Student: What is the target, and where does the binder sit on it?

Tutor: It is a pentapeptide repeat-containing protein from Cyanophyceae. A 64-residue minibinder lies against its N-terminal helical region and neighbouring loops, which present hydrophobic side chains beside charged ones.

Student: Here is the target sequence: MNSQEVVTLYQAGKRNFSQADLPKVKLIFVRLNGANFSGANLHMANLRGADLRGVDLRGADLTGANLRNADLTAANLEGANLSHSSLSGANLTRAKLKRANLEKSILTDANLSQTNLKFANLRQSKLIGTILTGAILLGTNLNEASLLGANLTEASLVDTNLHEANLTDATMPNGKVYIEILA

And here is the starting binder: MKKRQELDGKYMIIIFEDEDGKETTYKFNEMDDDDDDVVKLIDEDGKEFEMSDKDFYDFLRSLD

How do they meet?

Tutor: All structures and changes in binding here are predicted, not measured. The binder's first strand runs past target Ser3, Gln4, Val7 and Gln11. Binder Met12, Phe28, Val39, Phe56 and Leu60 gather around target Phe29, while binder Asp37, Asp53 and Arg61 form salt bridges with target Arg68, Arg48 and Asp51, respectively. Each step is compared with the parent sequence, meaning the best design so far.

Student: Suppose Glu30→Gln is introduced into the binder. What happens to its binding?

Tutor: It is predicted to improve greatly. In this binder loop, glutamate only grazes target Lys26 and Ile28. Glutamine rests against Ile28 and hydrogen-bonds to the backbone of target Leu27 and Ile28. Its amide can donate hydrogen bonds, which a charged carboxylate cannot, and that probably explains the gain, although contacts also shift elsewhere. This variant becomes the parent sequence.

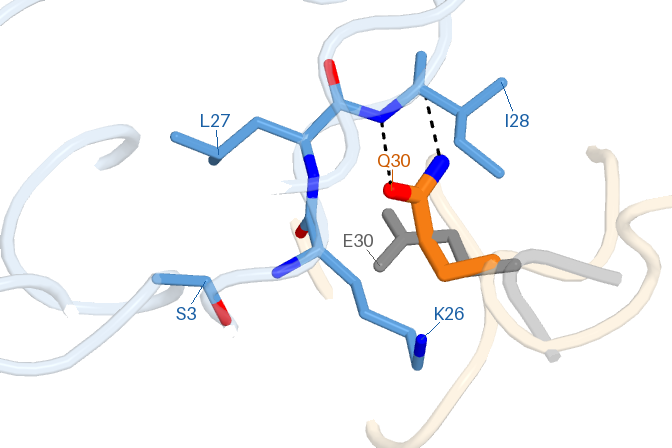
Glu30→Gln is shown with the old side chain gray, the new one orange, and target Ser3, Lys26, Leu27 and Ile28 blue. Here and below, any dashes link polar atoms that lie close in one sampled model; the text counts only contacts that most of the models share.

Student: Should I expect Phe56→Leu with Arg61→Lys to boost binding?

Tutor: No, expect a decline. Both sit in the binder's helix. Leucine still touches target Phe29, but lysine loses arginine's packing and salt bridge with target Asp51 while staying near the like charge of target Arg53. Either mutation could be responsible, and neither is kept.

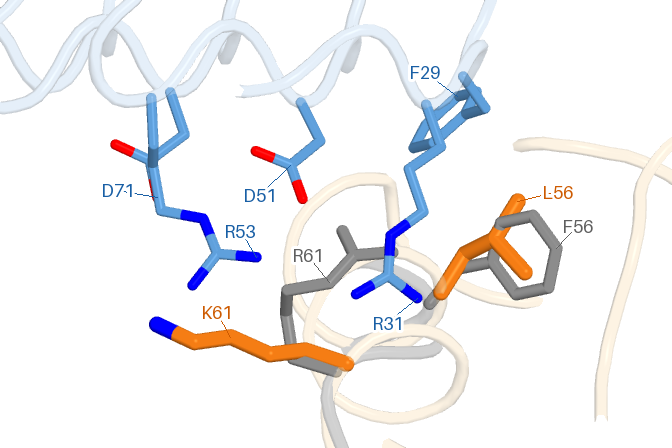
Arg61→Lys and Phe56→Leu appear with target Phe29, Arg31, Asp51, Arg53 and Asp71.

Student: Describe how the variant with Asp53→Tyr and Arg61→Tyr binds compared with the parent sequence.

Tutor: It is predicted to bind far more weakly. In the parent's helix, Asp53 lies against target Phe29, pairs with Arg48 and hydrogen-bonds to Asn69, while binder Arg61 pairs with target Asp51. The variant cannot be placed reliably, so its contacts are unknown, but neutral tyrosines could not preserve either salt bridge.

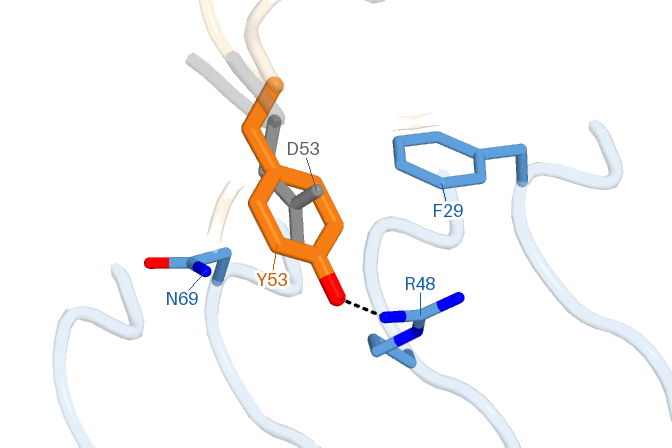
Asp53→Tyr appears with target Phe29, Arg48 and Asn69.

Student: Can the variant with Arg4→Lys and Gln30→Arg out-bind the parent sequence?

Tutor: No, it falls far short in the predictions. On the first strand, lysine gives up arginine's contact with target Gln11. In the loop, Arg30 only skims the target, without glutamine's hydrogen bonds to the Leu27 and Ile28 backbone. The earlier gain from Gln30 makes its loss the likelier cause, though this step does not separate the mutations.

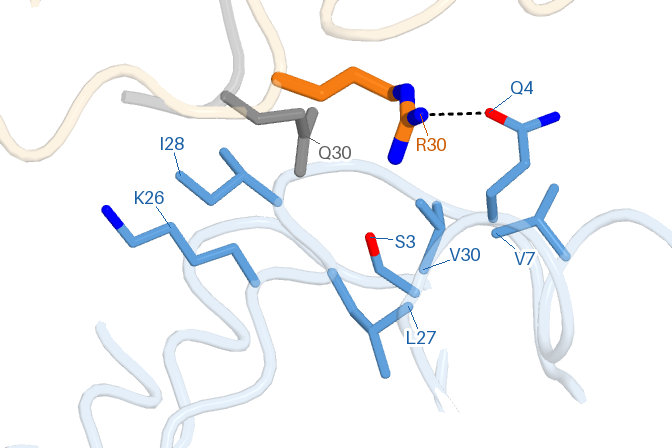
Gln30→Arg is shown among target residues including Lys26, Leu27 and Ile28.

Student: Suppose the binder carries Arg4→Tyr. What happens then?

Tutor: Probably little change at all in computed binding. Tyrosine leans on target Gln11 as arginine does, so a ring can apparently supply similar surface. Binder Gln5 loses its backbone hydrogen bond to Gln11, and packing on target Val7 thins, without evident net cost. The parent keeps Arg4.

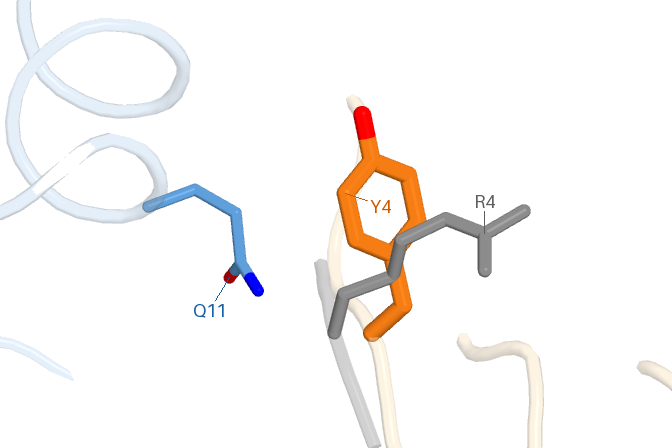
Arg4→Tyr appears beside target Gln11.

Student: Should I expect a boost from Asp53→Ser with Asp64→Gly?

Tutor: No, expect a steep decline. No trustworthy arrangement of the complex emerges, so I can only reason from the parent. Serine lacks the charge that binder Asp53 offers target Arg48. Glycine removes the binder's terminal acidic side chain, which pairs with target Arg53 but also lies near the like-charged Asp51. Lost charge pairing is a plausible cause.

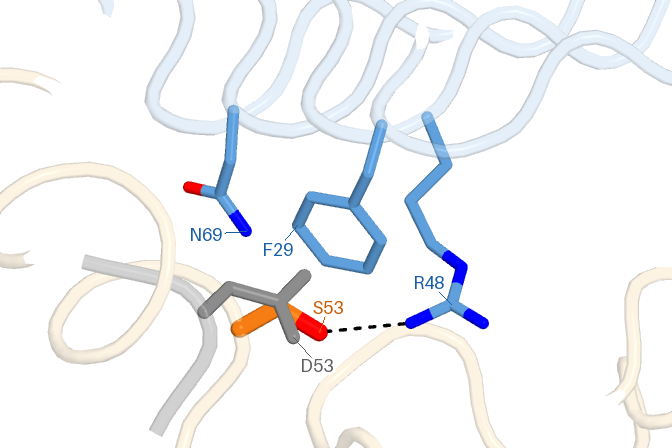
Asp53→Ser is shown with target Phe29, Arg48 and Asn69.

Student: How does the variant with Glu6→His and Asp33→Leu bind compared with the parent sequence?

Tutor: It is modelled as binding more weakly. Position 6, on the first strand, just brushes target Val7 either way. In this parent, loop residue Asp33 lightly touches target Asn46 and Arg48, and leucine reaches only Asn46. Such faint contacts do not explain the decline.

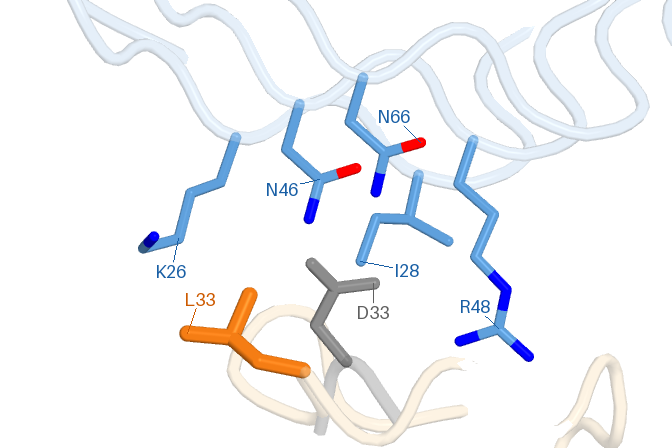
Asp33→Leu appears with target Lys26, Ile28, Asn46, Arg48 and Asn66.

Student: Can the Arg4→Met variant out-bind the parent sequence?

Tutor: No, it is predicted to fall short. Methionine hardly reaches target Gln11, against which both arginine and tyrosine settle. Looser packing might contribute, or this spot may prefer a side chain with a polar end, but the contacts cannot decide that.

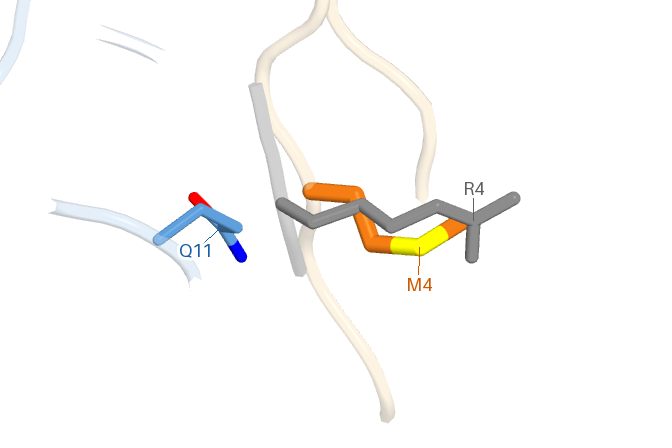
Arg4→Met is shown beside target Gln11.

Student: Suppose Lys54→Met is introduced. What happens to binding?

Tutor: It probably weakens, according to the prediction. From the binder's helix, Lys54 hydrogen-bonds to the backbone of target Gly89. Methionine cannot donate that bond and rests against target Asn69 instead, while binder Tyr57 loses a hydrogen bond to target Asp51. The new packing seems a poor exchange.

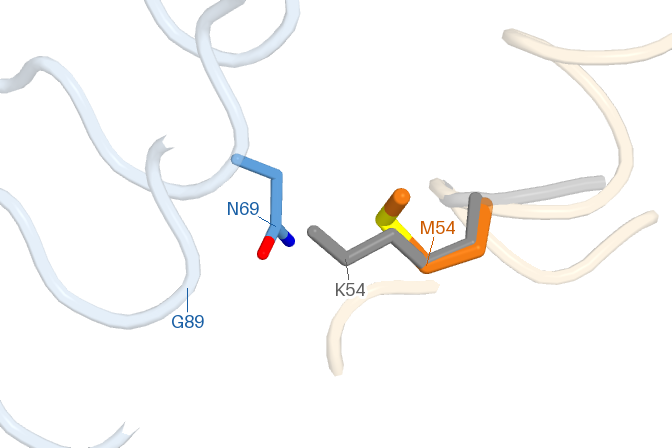
Lys54→Met appears with target Asn69 and Gly89.

Student: Should I expect Lys3→Glu to boost binding?

Tutor: No, expect essentially no change. Near the binder's N-terminus, Lys3 faces the like charge of target Arg31, whereas glutamate makes a salt bridge and a backbone hydrogen bond with it. However, neighbouring contacts shift toward target Phe29 and Val30 as some packing on Val7 and Gln11 disappears. Gains and losses may cancel, and Lys3 stays.

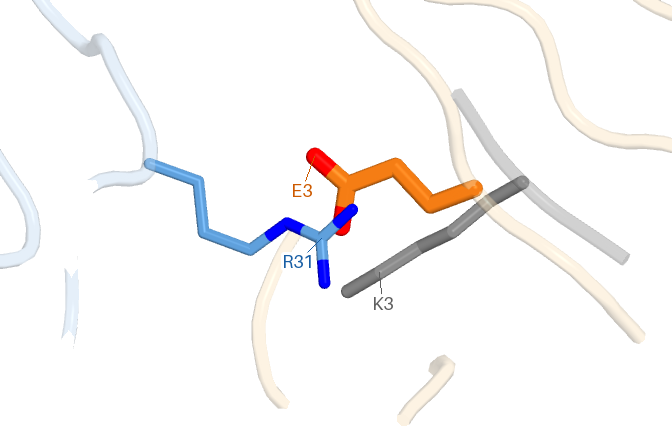
Lys3→Glu is shown beside target Arg31.

Student: Describe how the variant with Arg4→Lys and Leu7→Ile compares with the parent sequence.

Tutor: It is predicted to bind more tightly. Lys4 retains only a trace of arginine's contact with target Gln11. Ile7 still meets target Gln4 and Val7, but lacks leucine's contact with Ser3 and its backbone hydrogen bond to Gln4. These contacts do not explain the gain. Beta-branched isoleucine generally suits a strand, which may help, but neither mutation can be credited alone. Both join Gln30 in the new parent sequence.

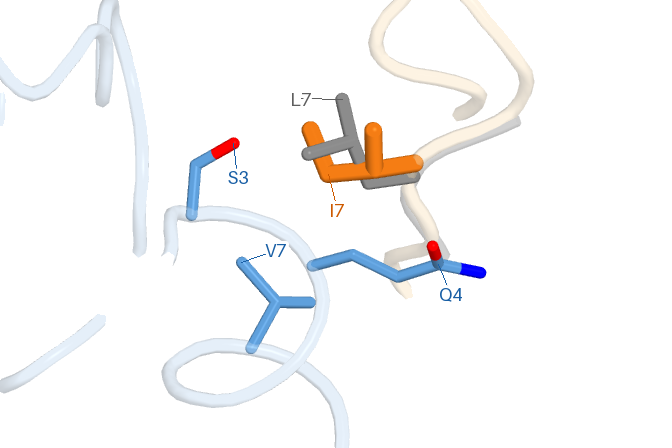
Leu7→Ile appears with target Ser3, Gln4 and Val7.

Student: Can the variant with Asp35→Glu and Val38→Lys out-bind this parent?

Tutor: No, its computed binding falls short. Loop residue Asp35 has no lasting target contact, and glutamate only just reaches target Arg68. Position 38, on the fourth strand, keeps its backbone hydrogen bond to target Arg48. Lysine may be unwelcome near these arginines or support the strand less well than valine, but the contacts show no clear cause.

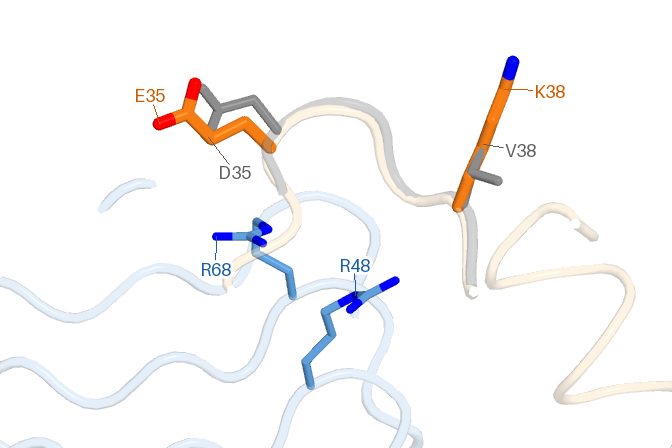
Val38→Lys and Asp35→Glu are shown with target Arg48 and Arg68.

Student: Suppose Phe56→Leu is introduced by itself. What happens?

Tutor: Binding is predicted to weaken greatly. Both side chains reach from the helix to target Phe29, so merely touching it is apparently not enough. Phenylalanine's broad aromatic face probably fits that ring and the surrounding binder side chains better than the smaller leucine does.

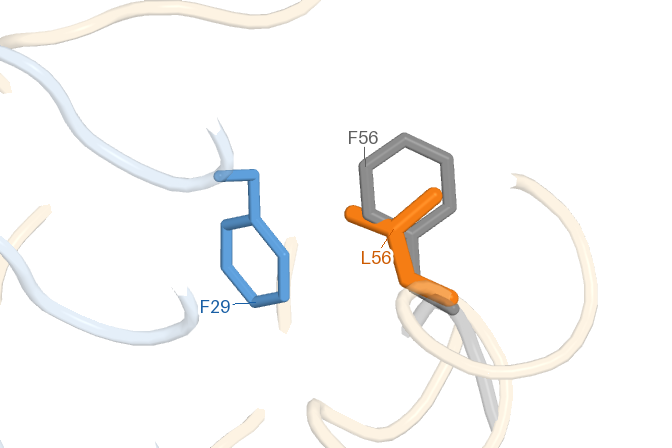
Phe56→Leu appears beside target Phe29.

Student: Should I expect Leu63→Ala to boost binding?

Tutor: No, expect a decline. Neither residue, at the end of the binder's helix, keeps in touch with the target, so the interface offers no explanation. Leucine might instead support the binder's own fold.

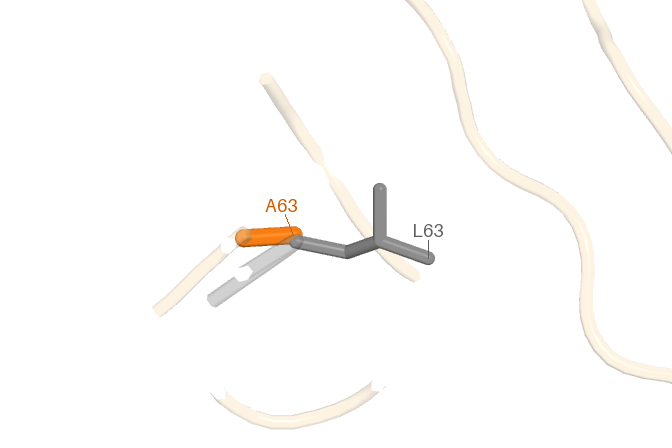
Leu63→Ala is shown with no target residue close enough to draw.

Student: Describe how the variant with Val39→Ile and Phe56→Leu binds relative to the parent sequence.

Tutor: It is predicted to bind more weakly. Position 39 on the fourth strand and position 56 both still meet target Phe29. Binder Gln30 gains packing against target Leu27, and binder Asp34 a backbone hydrogen bond to target Arg48. The decline is milder than with Phe56→Leu alone, so the larger isoleucine may partly fill the space the ring leaves.

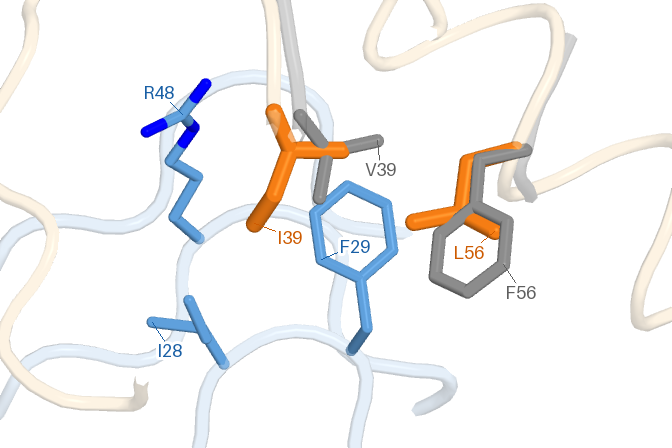
Val39→Ile and Phe56→Leu appear with target Ile28, Phe29 and Arg48.

Student: Can the variant with Ile7→Leu and Asp53→Ala out-bind the parent sequence?

Tutor: No, it is expected to fall far short. Leu7 recovers its contact with target Ser3 and its backbone hydrogen bond to Gln4. Ala53, however, scarcely reaches target Phe29, Arg48 and Asn69, losing aspartate's salt bridge and hydrogen bond, and binder Asp37 also loses its bond to Asn69. Removing Asp53 looks the larger cost, though reversing position 7 may contribute.

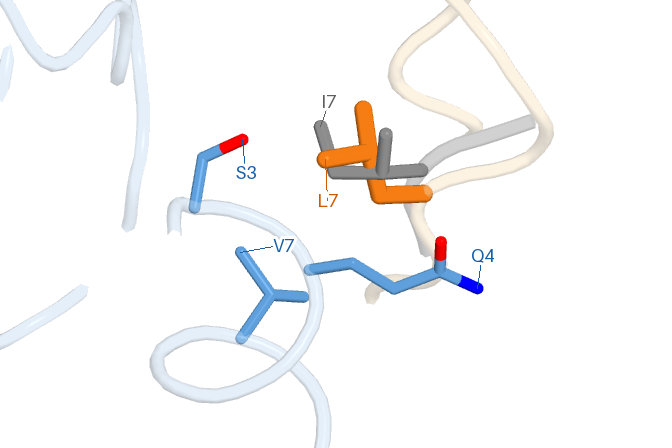
Ile7→Leu is shown with target Ser3, Gln4 and Val7.

Student: Suppose Lys3→Gln and Phe56→Gln are introduced together. What happens to binding?

Tutor: It probably weakens sharply, going by the prediction. In the parent, Lys3 sits near target Arg31 and Phe56 against target Phe29, but the variant has no dependable placement from which to read contacts. Since Lys3→Glu is tolerated, I suspect the polar amide at position 56, within a hydrophobic cluster.

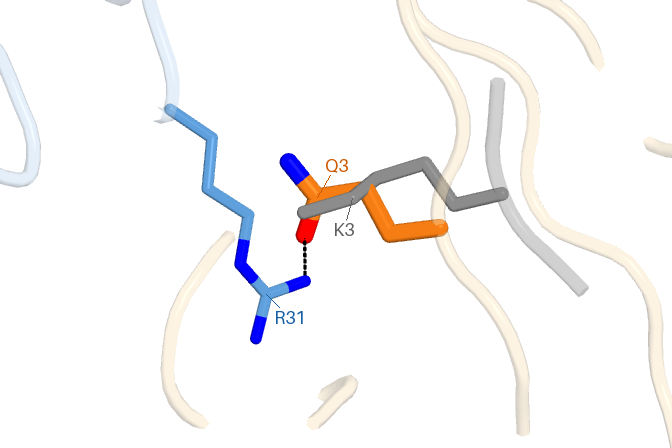
Lys3→Gln appears beside target Arg31.

Student: Which design is best overall?

Tutor: The one carrying Arg4→Lys, Leu7→Ile and Glu30→Gln. It is predicted to bind far better than the starting binder, and its interface is modelled with confidence. Its sequence is: MKKKQEIDGKYMIIIFEDEDGKETTYKFNQMDDDDDDVVKLIDEDGKEFEMSDKDFYDFLRSLD

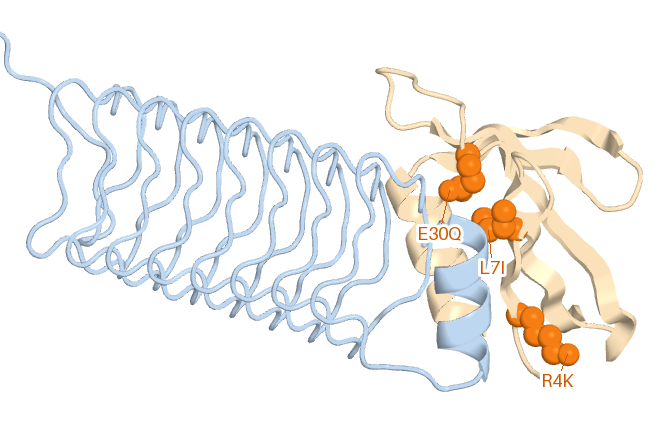
The whole final complex shows the target in pale blue, the binder in pale orange, and the side chains from Arg4→Lys, Leu7→Ile and Glu30→Gln as orange spheres.

Student: What does this target want from a binder?

Tutor: The predictions favor glutamine at binder position 30, hydrogen-bonding to the backbone of target Leu27 and Ile28. Around target Phe29, they favor aromatic Phe56 within a hydrophobic cluster of binder Phe28, Val39 and Leu60. They also favor keeping the helix's polar partners: binder Lys54, along with Asp53 for target Arg48 and Asn69, and Arg61 for target Asp51, although the evidence for those last two comes from paired mutations. On the first strand, Lys4 and Ile7 are favored together.

They argue against a charged residue at position 30, a smaller or polar one at 56, an uncharged one at 53, methionine at 4 or 54, and trimming Leu63 to alanine. An added salt bridge, as at position 3, need not improve predicted binding, so judge each new contact alongside what shifts around it.